# A minibinder on the sheet of a PaaI thioesterase

The surface this binder covers is a stretch of β-sheet and its adjoining loops on a bacterial PaaI family thioesterase. Hydrophobic side chains occupy the middle, with serines and charged residues around them. The binder, 80 residues long, lays its second helix across the sheet and sets its fourth strand along one edge.

Target sequence: MNIDDLPQIPSREFMGGAVQSVEDDGSRASVRFRPPEGMTNPHGTVQGGFVAAMVDDTVSLATWFAGGERTFVTSSLSCFYLRPVPAGVGLLVTCELVRVGQRQAVFEAVVQVDGDHTPLVKAVQIQSFL

Starting binder: MIENEFLDEDDEELALLPEELRDVVRIMIRLAREKAEVNGLKLEYVRATFWPDGDTWDGIVQVNYDGDIVSNPRRVPREN

Co-folded model of the target and the binder:
């Protein structure tokens, strides 16, 4: 899909995020983030709660299209923090649709350094349609 | 009530779960195993416990790394 027509999202801007891609059917989406310094701890890693917010943003983008523009809420988000998320570099969050039905969509997501294939965080998220 | 313990995302007993729960539980098992491998933890079980509550499955997925249990409450719409 042509991402230039997507509306700006204040929360995504706050996290230094920019959409890389999203499929028309919501089957896959990716968002780059450059987290502001306020999201990092003194040891140079991004706090896990803010990483979870980046996952939620990316999955929500895909959910909008997977659900045919139905409104939704997050039912659950489970993050598995595999490796520290470094500060001061670009991150890539990618999500893939596992299933979508009448009442819910299920996604999985991966957080990595942009340009690096090593997963730092993996997640599963359930979105409930209203 | 449904209650099952798993160590492997390929466990055939996943097919005994309601369809709407299978993918989430399978993914939770896979990710729990990956975290255990990467962080040098021993995964004891992933336990999925669900009960019906009207048109919803209400429940919890628990991940146990050698006695350190992380509980994940979940509500999942029932497909019938």
């Amino acid at each position: 899909m042509n991402i230039d027509d997507l509306p700006q999202i204040p929360s995504r801007e706050f996290m230094g995020g920019a959409v890389q891609s999203v499929e028309d059917d919501g089957s896959r989406a990716s968002v780059r983030f450059r987290p502001p310094e306020g999201m990092t701890n003194p040891h140079g890693t991004v706090q896990g709660g803010f990483v979870a917010a980046m996952v939620d943003d990316t999955v929500s983008l895909a959910t909008w299209f997977a659900g045919g523009e139905r409104t939704f809420v997050t039912s659950s988000l489970s993050c598995f923090y595999l490796r520290p998320v470094p500060a001061g570099v670009g991150l890539l969050v990618t999500c893939e649709l596992v299933r979508v039905g009448q009442r819910q969509a299920v996604f999985e997501a991966v957080v990595q350094v942009d340009g690096d294939h090593t997963p730092l965080v993996k997640a599963v998220q359930i979105q409930s349609f209203l | 009530m449904i209650e099952n313990e798993f160590l492997d995302e390929d466990d055939e007993e996943l097919a005994l779960l309601p369809e709407e729960l299978r993918d989430v539980v399978r993914i939770m098992i896979r990710l729990a195993r990956e975290k255990a491998e990467v962080n040098g933890l021993k995964l004891e079980y992933v336990r999925a416990t669900f009960w019906p509550d009207g048109d919803t499955w209400d429940g919890i997925v628990q991940v146990n790394y050698d006695g350190d249990i992380v509980s994940n409450p979940r509500r999942v719409p029932r497909e019938n």

All structures here come from modelling, and their effects on binding are computed rather than measured.

At the outset, the binder's Val24, Ile27, Met28 and Leu31 cover the target's Phe80, Val98, Val106, Val124 and Ile126. Each round makes replacements in the reference, the best design so far, and is compared with it. Replaced residues always belong to the binder.

## The helix and its neighbouring strand

What happens with tyrosine in place of Glu20, leucine in place of Met28 and histidine in place of Leu31? Together they are expected to hurt. His31 gains a hydrogen bond to the target's Glu108, and the Tyr20 backbone gains one to its Arg99. Leu28, however, keeps only the target's Val124, losing Ser78 and Phe80. The new polar contacts may not repay the thinner packing.

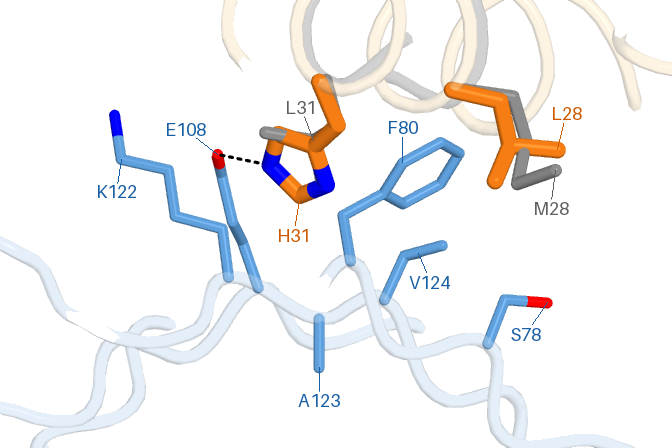
Histidine in place of Leu31 and leucine in place of Met28 near the target's Phe80, Glu108 and Val124, with old side chains gray, new ones orange and target residues blue. Each close-up shows one of several predicted models, with close polar atoms joined by dashes; the description keeps to bonds found in a majority of the models.

How does the starting design fare with tryptophan in place of Asp23 and leucine in place of Arg75? Predicted affinity is lower. Trp23 touches the target's Arg99 but no longer Val98. Leu75 reaches the target's Ile126, while the binder's strand loses hydrogen bonds to Ser75, Ser76 and Ser78 opposite, suggesting a loosened edge.

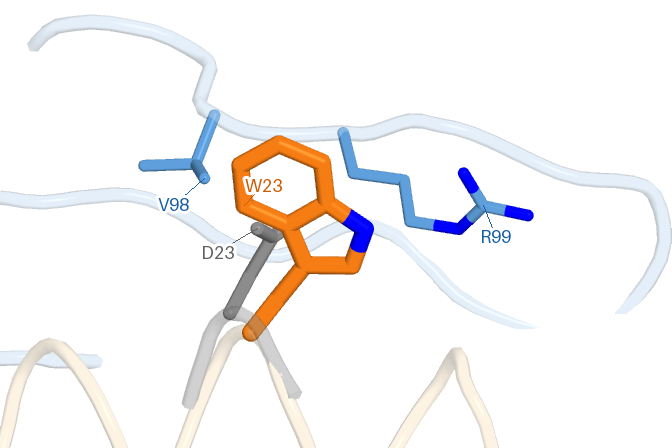
Tryptophan in place of Asp23, beside the target's Val98 and Arg99.

What about leucine in place of Ile27 and isoleucine in place of Arg78? The pair is predicted to be harmless, with no gain, so the reference stands. Leu27 meets the same target residues as its isomer: Val98, Glu108 and Val124. The backbone hydrogen bond from position 78 to the target's Arg103 disappears, apparently at little cost.

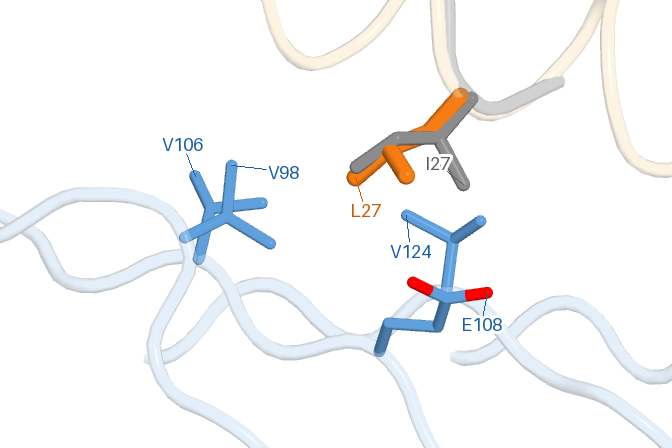
Leucine in place of Ile27, among the target's Val98, Glu108 and Val124.

What follows from phenylalanine in place of Leu31 and alanine in place of Pro77? This is predicted to improve binding, and both replacements enter the reference. Phe31 retains the target's Phe80, Lys122 and Ala123 and extends to Glu108, plausibly filling the site better. Alanine has the backbone NH that proline lacks, and Ala77 gains a backbone hydrogen bond to the target's Gln104. Either change could be responsible.

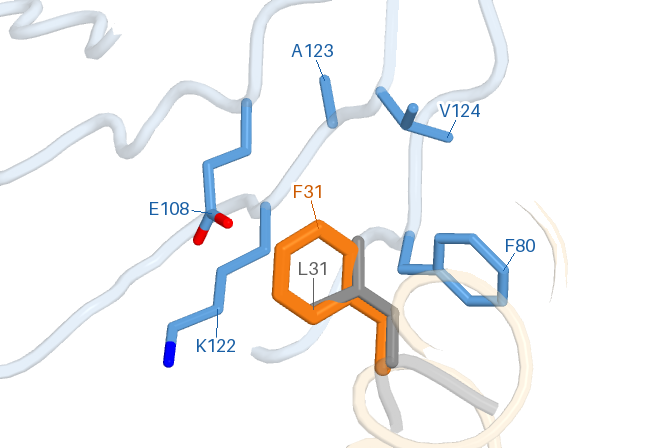
Phenylalanine in place of Leu31, with the target's Phe80, Glu108, Lys122 and Ala123.

## Around the target's Tyr81 and Leu82

What is the effect of methionine in place of Phe31, glycine in place of Ala32 and tyrosine in place of Lys35? Predicted affinity is far lower. Met31 keeps the ring's partners. Tyr35 rests against the target's Tyr81 and Leu82, but gives up lysine's contact with Phe80 and its hydrogen bond to the Tyr81 backbone. Glycine may also destabilize the helix.

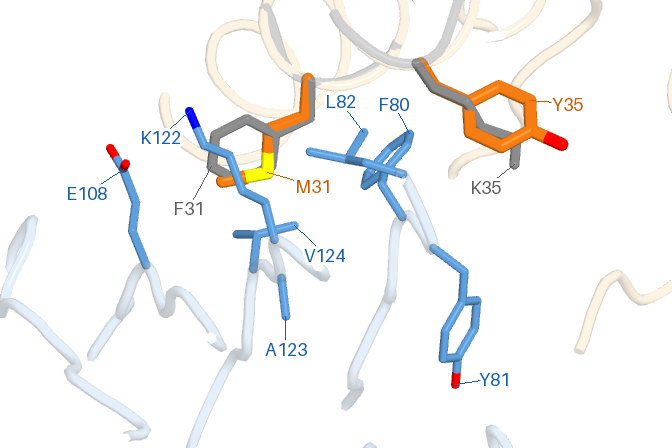
Methionine in place of Phe31 and tyrosine in place of Lys35, near the target's Phe80, Tyr81 and Leu82.

And tyrosine in place of Lys35 with valine in place of Ile69? This too is expected to hurt badly. Position 69 stays off the interface, while Tyr35 repeats its earlier exchange of contacts and the binder's Asn39 loses its hydrogen bond to the target's Leu82 backbone. Tyrosine is common to both rounds, so its bulky ring is the likelier cause.

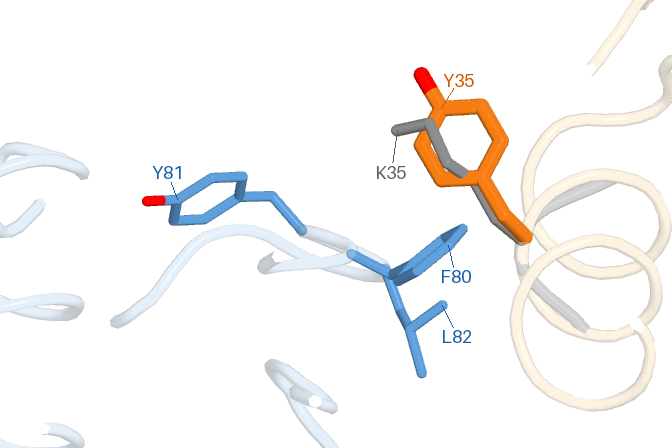
Tyrosine in place of Lys35, beside the target's Phe80, Tyr81 and Leu82.

How do phenylalanine in place of Tyr65 and glutamate in place of Val76 perform? They are predicted to impair binding severely. Tyr65 only grazes the target's Phe80, and Val76 its Arg99, Gln104 and Ile126; neither successor holds a steady contact. A carboxylate may be unwelcome near the hydrophobic Ile126, though such faint contacts explain little.

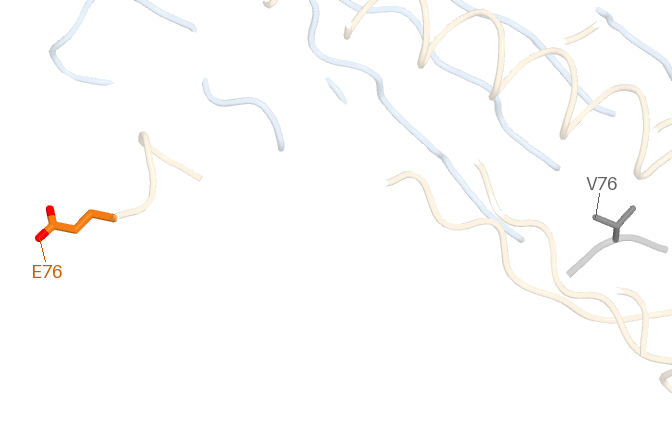
Glutamate in place of Val76, with the old binder overlaid on the new pose and no target residue near enough to draw.

What comes of glutamine in place of Asn39, histidine in place of Asn72 and isoleucine in place of Val76? The set is predicted to be helpful and becomes part of the reference. The longer Gln39 hydrogen-bonds to the target's backbone at Tyr81 as well as Leu82, while the binder's Lys35 lets go of Tyr81 and Phe80. His72 keeps the hydrogen bond to the target's Ser78 and adds packing there, and Ile76 settles against its Ile126. Each modest enlargement seems to close a gap, but their shares cannot be separated.

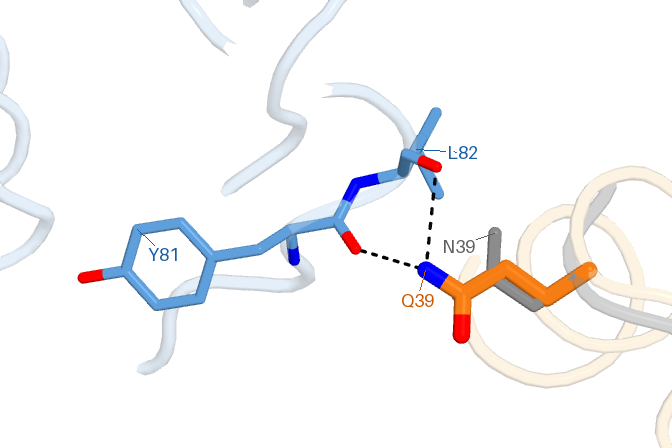
Glutamine in place of Asn39, beside the target's Tyr81 and Leu82.

## Across the sheet, from the target's Phe80 to Ile126

Where do isoleucine in place of Lys35 and tyrosine in place of Ile76 lead? To a much lower predicted affinity. Ile35 adds the target's Phe80 to its Leu82 contact, and Tyr76 still touches Ile126. The binder's Val38 slips off Leu82, but the contacts do not account for so large a drop.

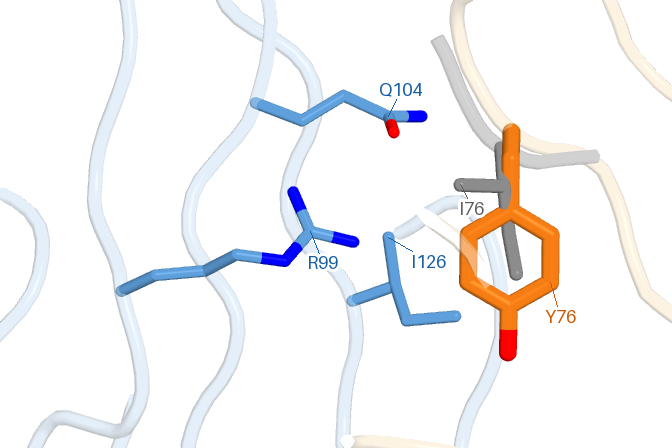
Tyrosine in place of Ile76, near the target's Arg99, Gln104 and Ile126.

What if glutamine in place of Phe31 accompanies tyrosine in place of Ile76? The combination is predicted to be very harmful. Gln31 hydrogen-bonds to the target's Glu108 and Ala123 backbone, but puts a polar amide where a ring lay against Phe80. Tyr76 again meets Ile126, and either replacement may carry the cost.

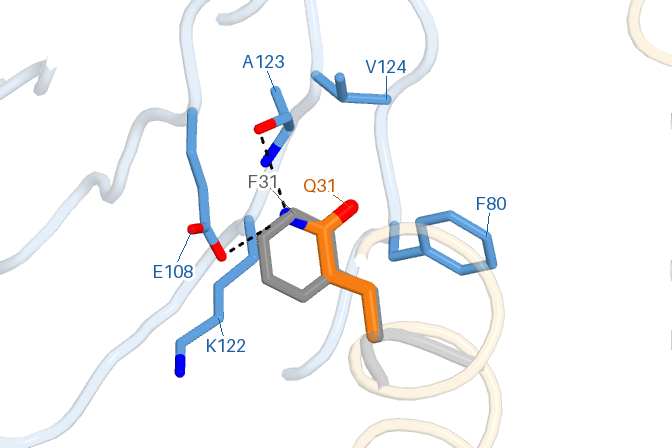
Glutamine in place of Phe31, among the target's Phe80, Glu108 and Ala123.

What about tyrosine in place of both Ile27 and Ile76? These are expected to hurt greatly. Tyr27 trades the target's Val124 for Glu108, and the salt bridge from the binder's Arg30 to Glu108 breaks. Tyr76 keeps its Ile126 contact, yet its presence in three poor designs suggests the ring fits badly, although it is never tried alone.

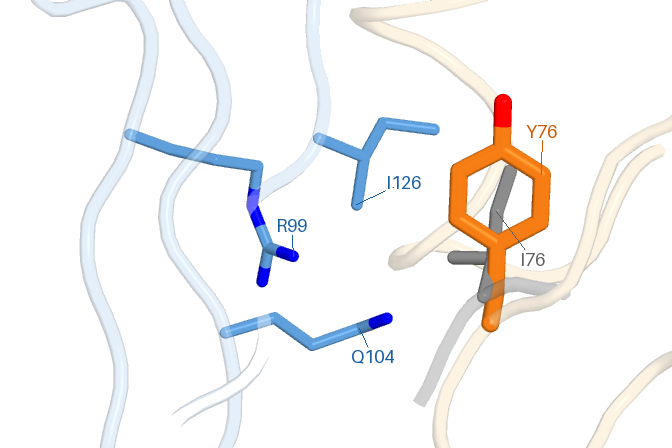
Tyrosine in place of Ile76, with the target's Arg99, Gln104 and Ile126.

How does the reference respond to lysine in place of Phe31 and leucine in place of Lys35? Its predicted affinity falls sharply. Lys31 keeps the ring's neighbours and forms a salt bridge with the target's Glu108, while Leu35 adds Phe80. Stripping water from a charge beside Phe80 may cost more than the bridge returns, though Leu35 could contribute.

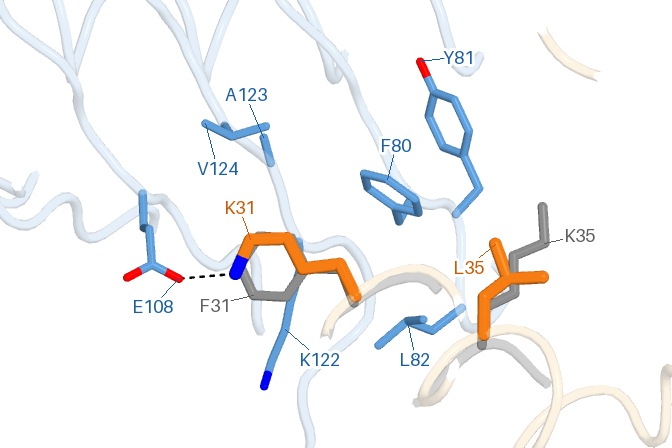
Lysine in place of Phe31 and leucine in place of Lys35, near the target's Phe80, Leu82 and Glu108.

What results from threonine in place of His72, serine in place of Ile76 and histidine in place of Glu79? They are predicted to impair binding greatly. All three positions lose steady contact with the target: 72 with Ser78, 76 with Ile126, and 79 with Gly101 and the backbone from Gln102 to Gln104. The shorter side chains at 72 and 76 probably cannot span the gap.

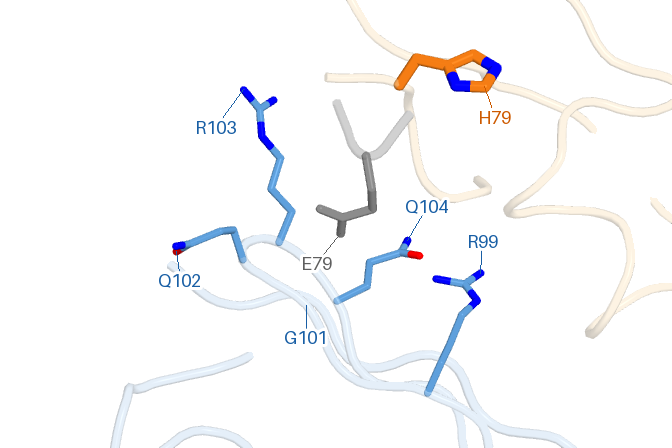
Histidine in place of Glu79, by the target's Gly101, Gln102, Arg103 and Gln104.

And valine in place of Ile27, proline in place of Val63 and phenylalanine in place of Ala77? The three are predicted to be highly harmful. Val27 still covers the target's Val98 and Val124, and Pro63 touches its Phe80. Phe77, however, loses alanine's hold on the target's Arg103 and Gln104. The ring may not fit, and proline may distort the binder's third strand.

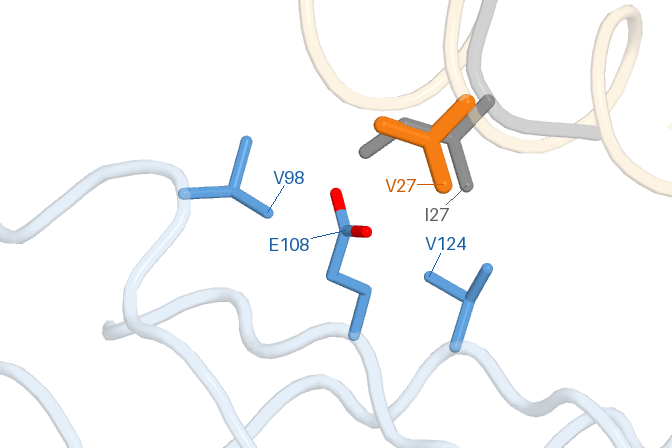
Valine in place of Ile27, among the target's Val98, Glu108 and Val124.

What do methionine in place of Phe31 and valine in place of Lys35 do? They are predicted to be harmless but no better, and are not kept. Met31 leaves the target's Glu108 while retaining Phe80, Lys122 and Ala123; Val35 touches Phe80 and Leu82. Another sizeable nonpolar residue can apparently serve at 31, which points to Tyr35 or Gly32 in the earlier methionine round.

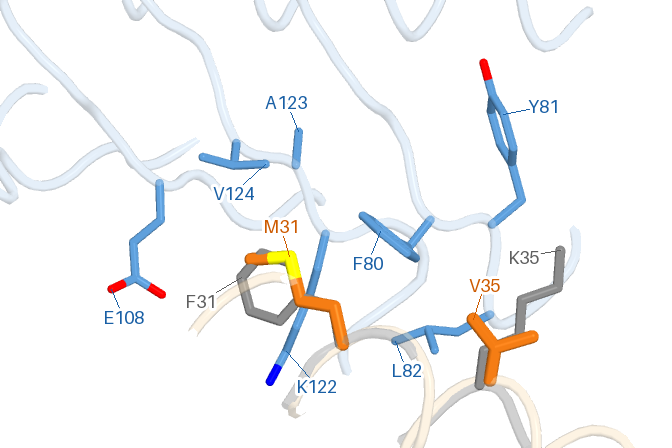
Methionine in place of Phe31 and valine in place of Lys35, near the target's Phe80, Leu82 and Lys122.

## The rim of the site

What happens with methionine in place of Asn4 and phenylalanine in place of Arg74? Predicted affinity is higher, and both are carried forward. Position 4 has no steady target contact before or after. Phe74 gives up arginine's hydrogen bonds to the target's Ser76 and Ser78 and only brushes Ser76 and Ile126. Meanwhile the binder's His72 gains the target's Phe80, and Ile76 its Gln104, while other strand contacts lapse. The strand may sit better, but the contacts offer no clear explanation.

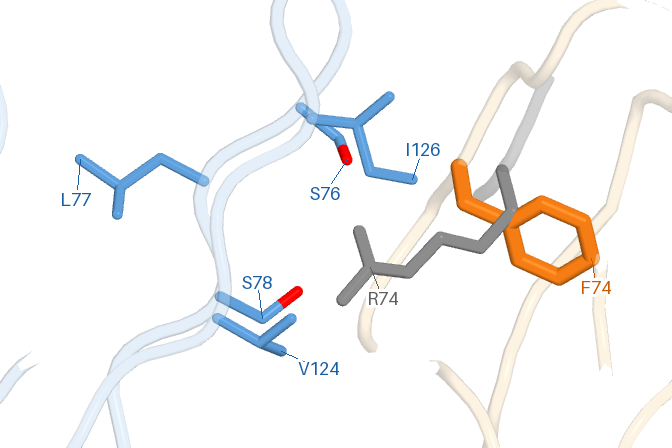
Phenylalanine in place of Arg74, near the target's Ser76, Ser78 and Ile126.

How about methionine in place of Gln39 and asparagine in place of Glu79? They are expected neither to help nor to hurt, leaving the reference unchanged. Met39 cannot maintain the hydrogen bonds to the target's Tyr81 and Leu82 backbone, and Asn79 drops the one to Gln104. These bonds may be worth little, or renewed contacts from the binder's Arg75 and Ala77 to Gln104 may compensate.

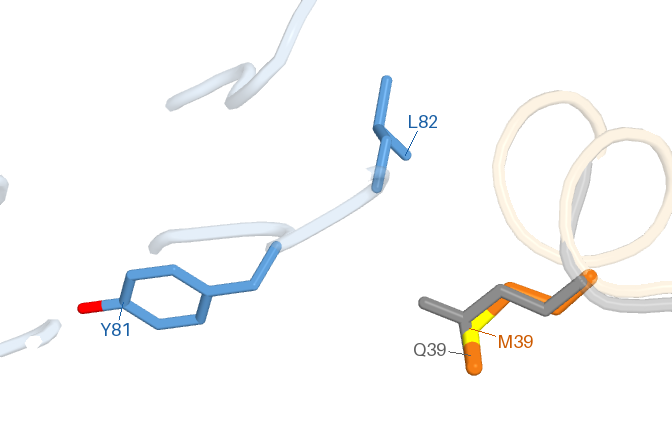
Methionine in place of Gln39, beside the target's Tyr81 and Leu82.

What does glutamine in place of both Glu20 and Asp23 bring? Predicted affinity is about level, and neither is retained. Gln20 keeps its backbone hydrogen bond to the target's Arg99 and adds packing there. Gln23 leaves the target's Val98 and exchanges the salt bridge with Arg99 for a hydrogen bond, so negative charge seems optional here.

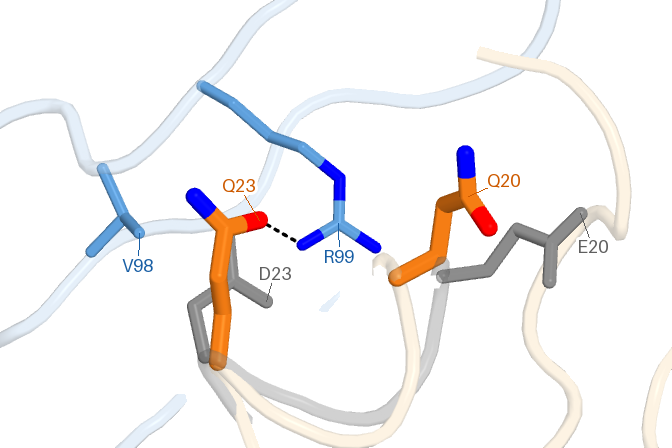
Glutamine in place of Glu20 and Asp23, with the target's Val98 and Arg99.

What is the outcome of glutamine in place of Asp23, threonine in place of Pro73 and tryptophan in place of Ile76? The set is expected to hurt and is left behind. Gln23 again hydrogen-bonds to the target's Arg99, and position 73 remains marginal. Trp76 keeps the target's Ile126 but loses Gln104. Since Gln23 was tolerated before, suspicion falls on the large ring or on losing the proline.

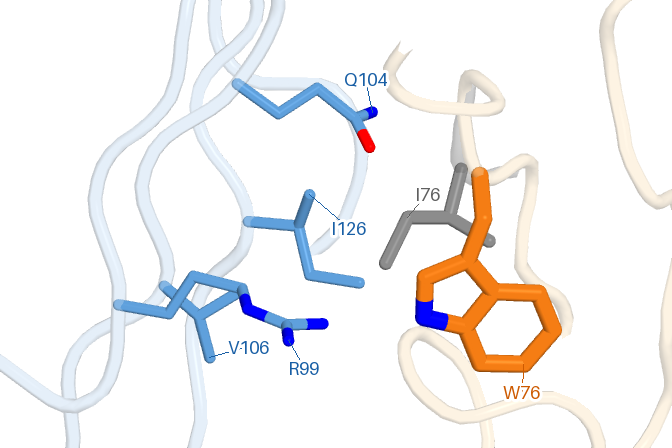
Tryptophan in place of Ile76, near the target's Gln104, Val106 and Ile126.

## The whole interface

The best design carries Met4, Phe31, Gln39, His72, Phe74, Ile76 and Ala77. Its predicted affinity is far higher than the starting binder's, and its interface is modelled with confidence.

Final binder: MIEMEFLDEDDEELALLPEELRDVVRIMIRFAREKAEVQGLKLEYVRATFWPDGDTWDGIVQVNYDGDIVSHPFRIAREN

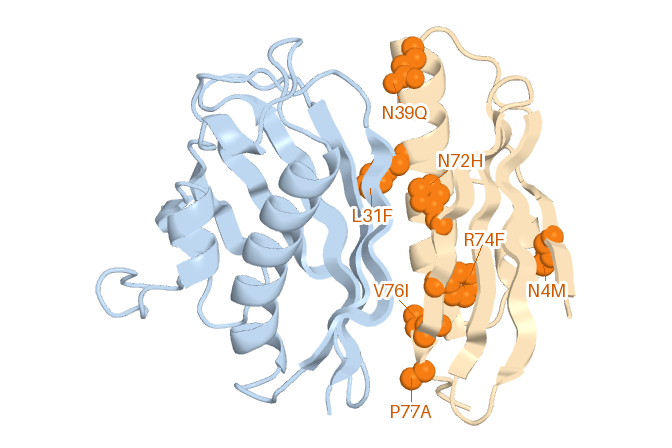
The final complex, with the target pale blue, the binder pale orange and side chains that differ from the start as orange spheres.

The predictions favor a nonpolar helix face, at binder positions 24, 27, 28 and 31, over the target's Phe80, Val98, Val106, Val124 and Ile126. Isoleucine or leucine suits 27, and phenylalanine or methionine suits 31. Designs with histidine, glutamine or lysine at 31 do worse despite bonding to the target's Glu108.

Along the binder's strand, they favor isoleucine at 76 against the target's Ile126, a small residue at 77 with its backbone free to bond to Gln104, and His72 and Phe74 by the serines. At the rim, the binder's Asp23, Arg30, Glu34 and Asp55 pair with the target's Arg99, Glu108, Lys122 and Arg103, though the Asp23 charge and the Gln39 hydrogen bonds appear replaceable.

The predictions argue against tyrosine at 35, aromatic or polar residues at 76, and a bulky residue at 77. Every round combines replacements, so these preferences remain inferences, firmest where the same pattern recurs.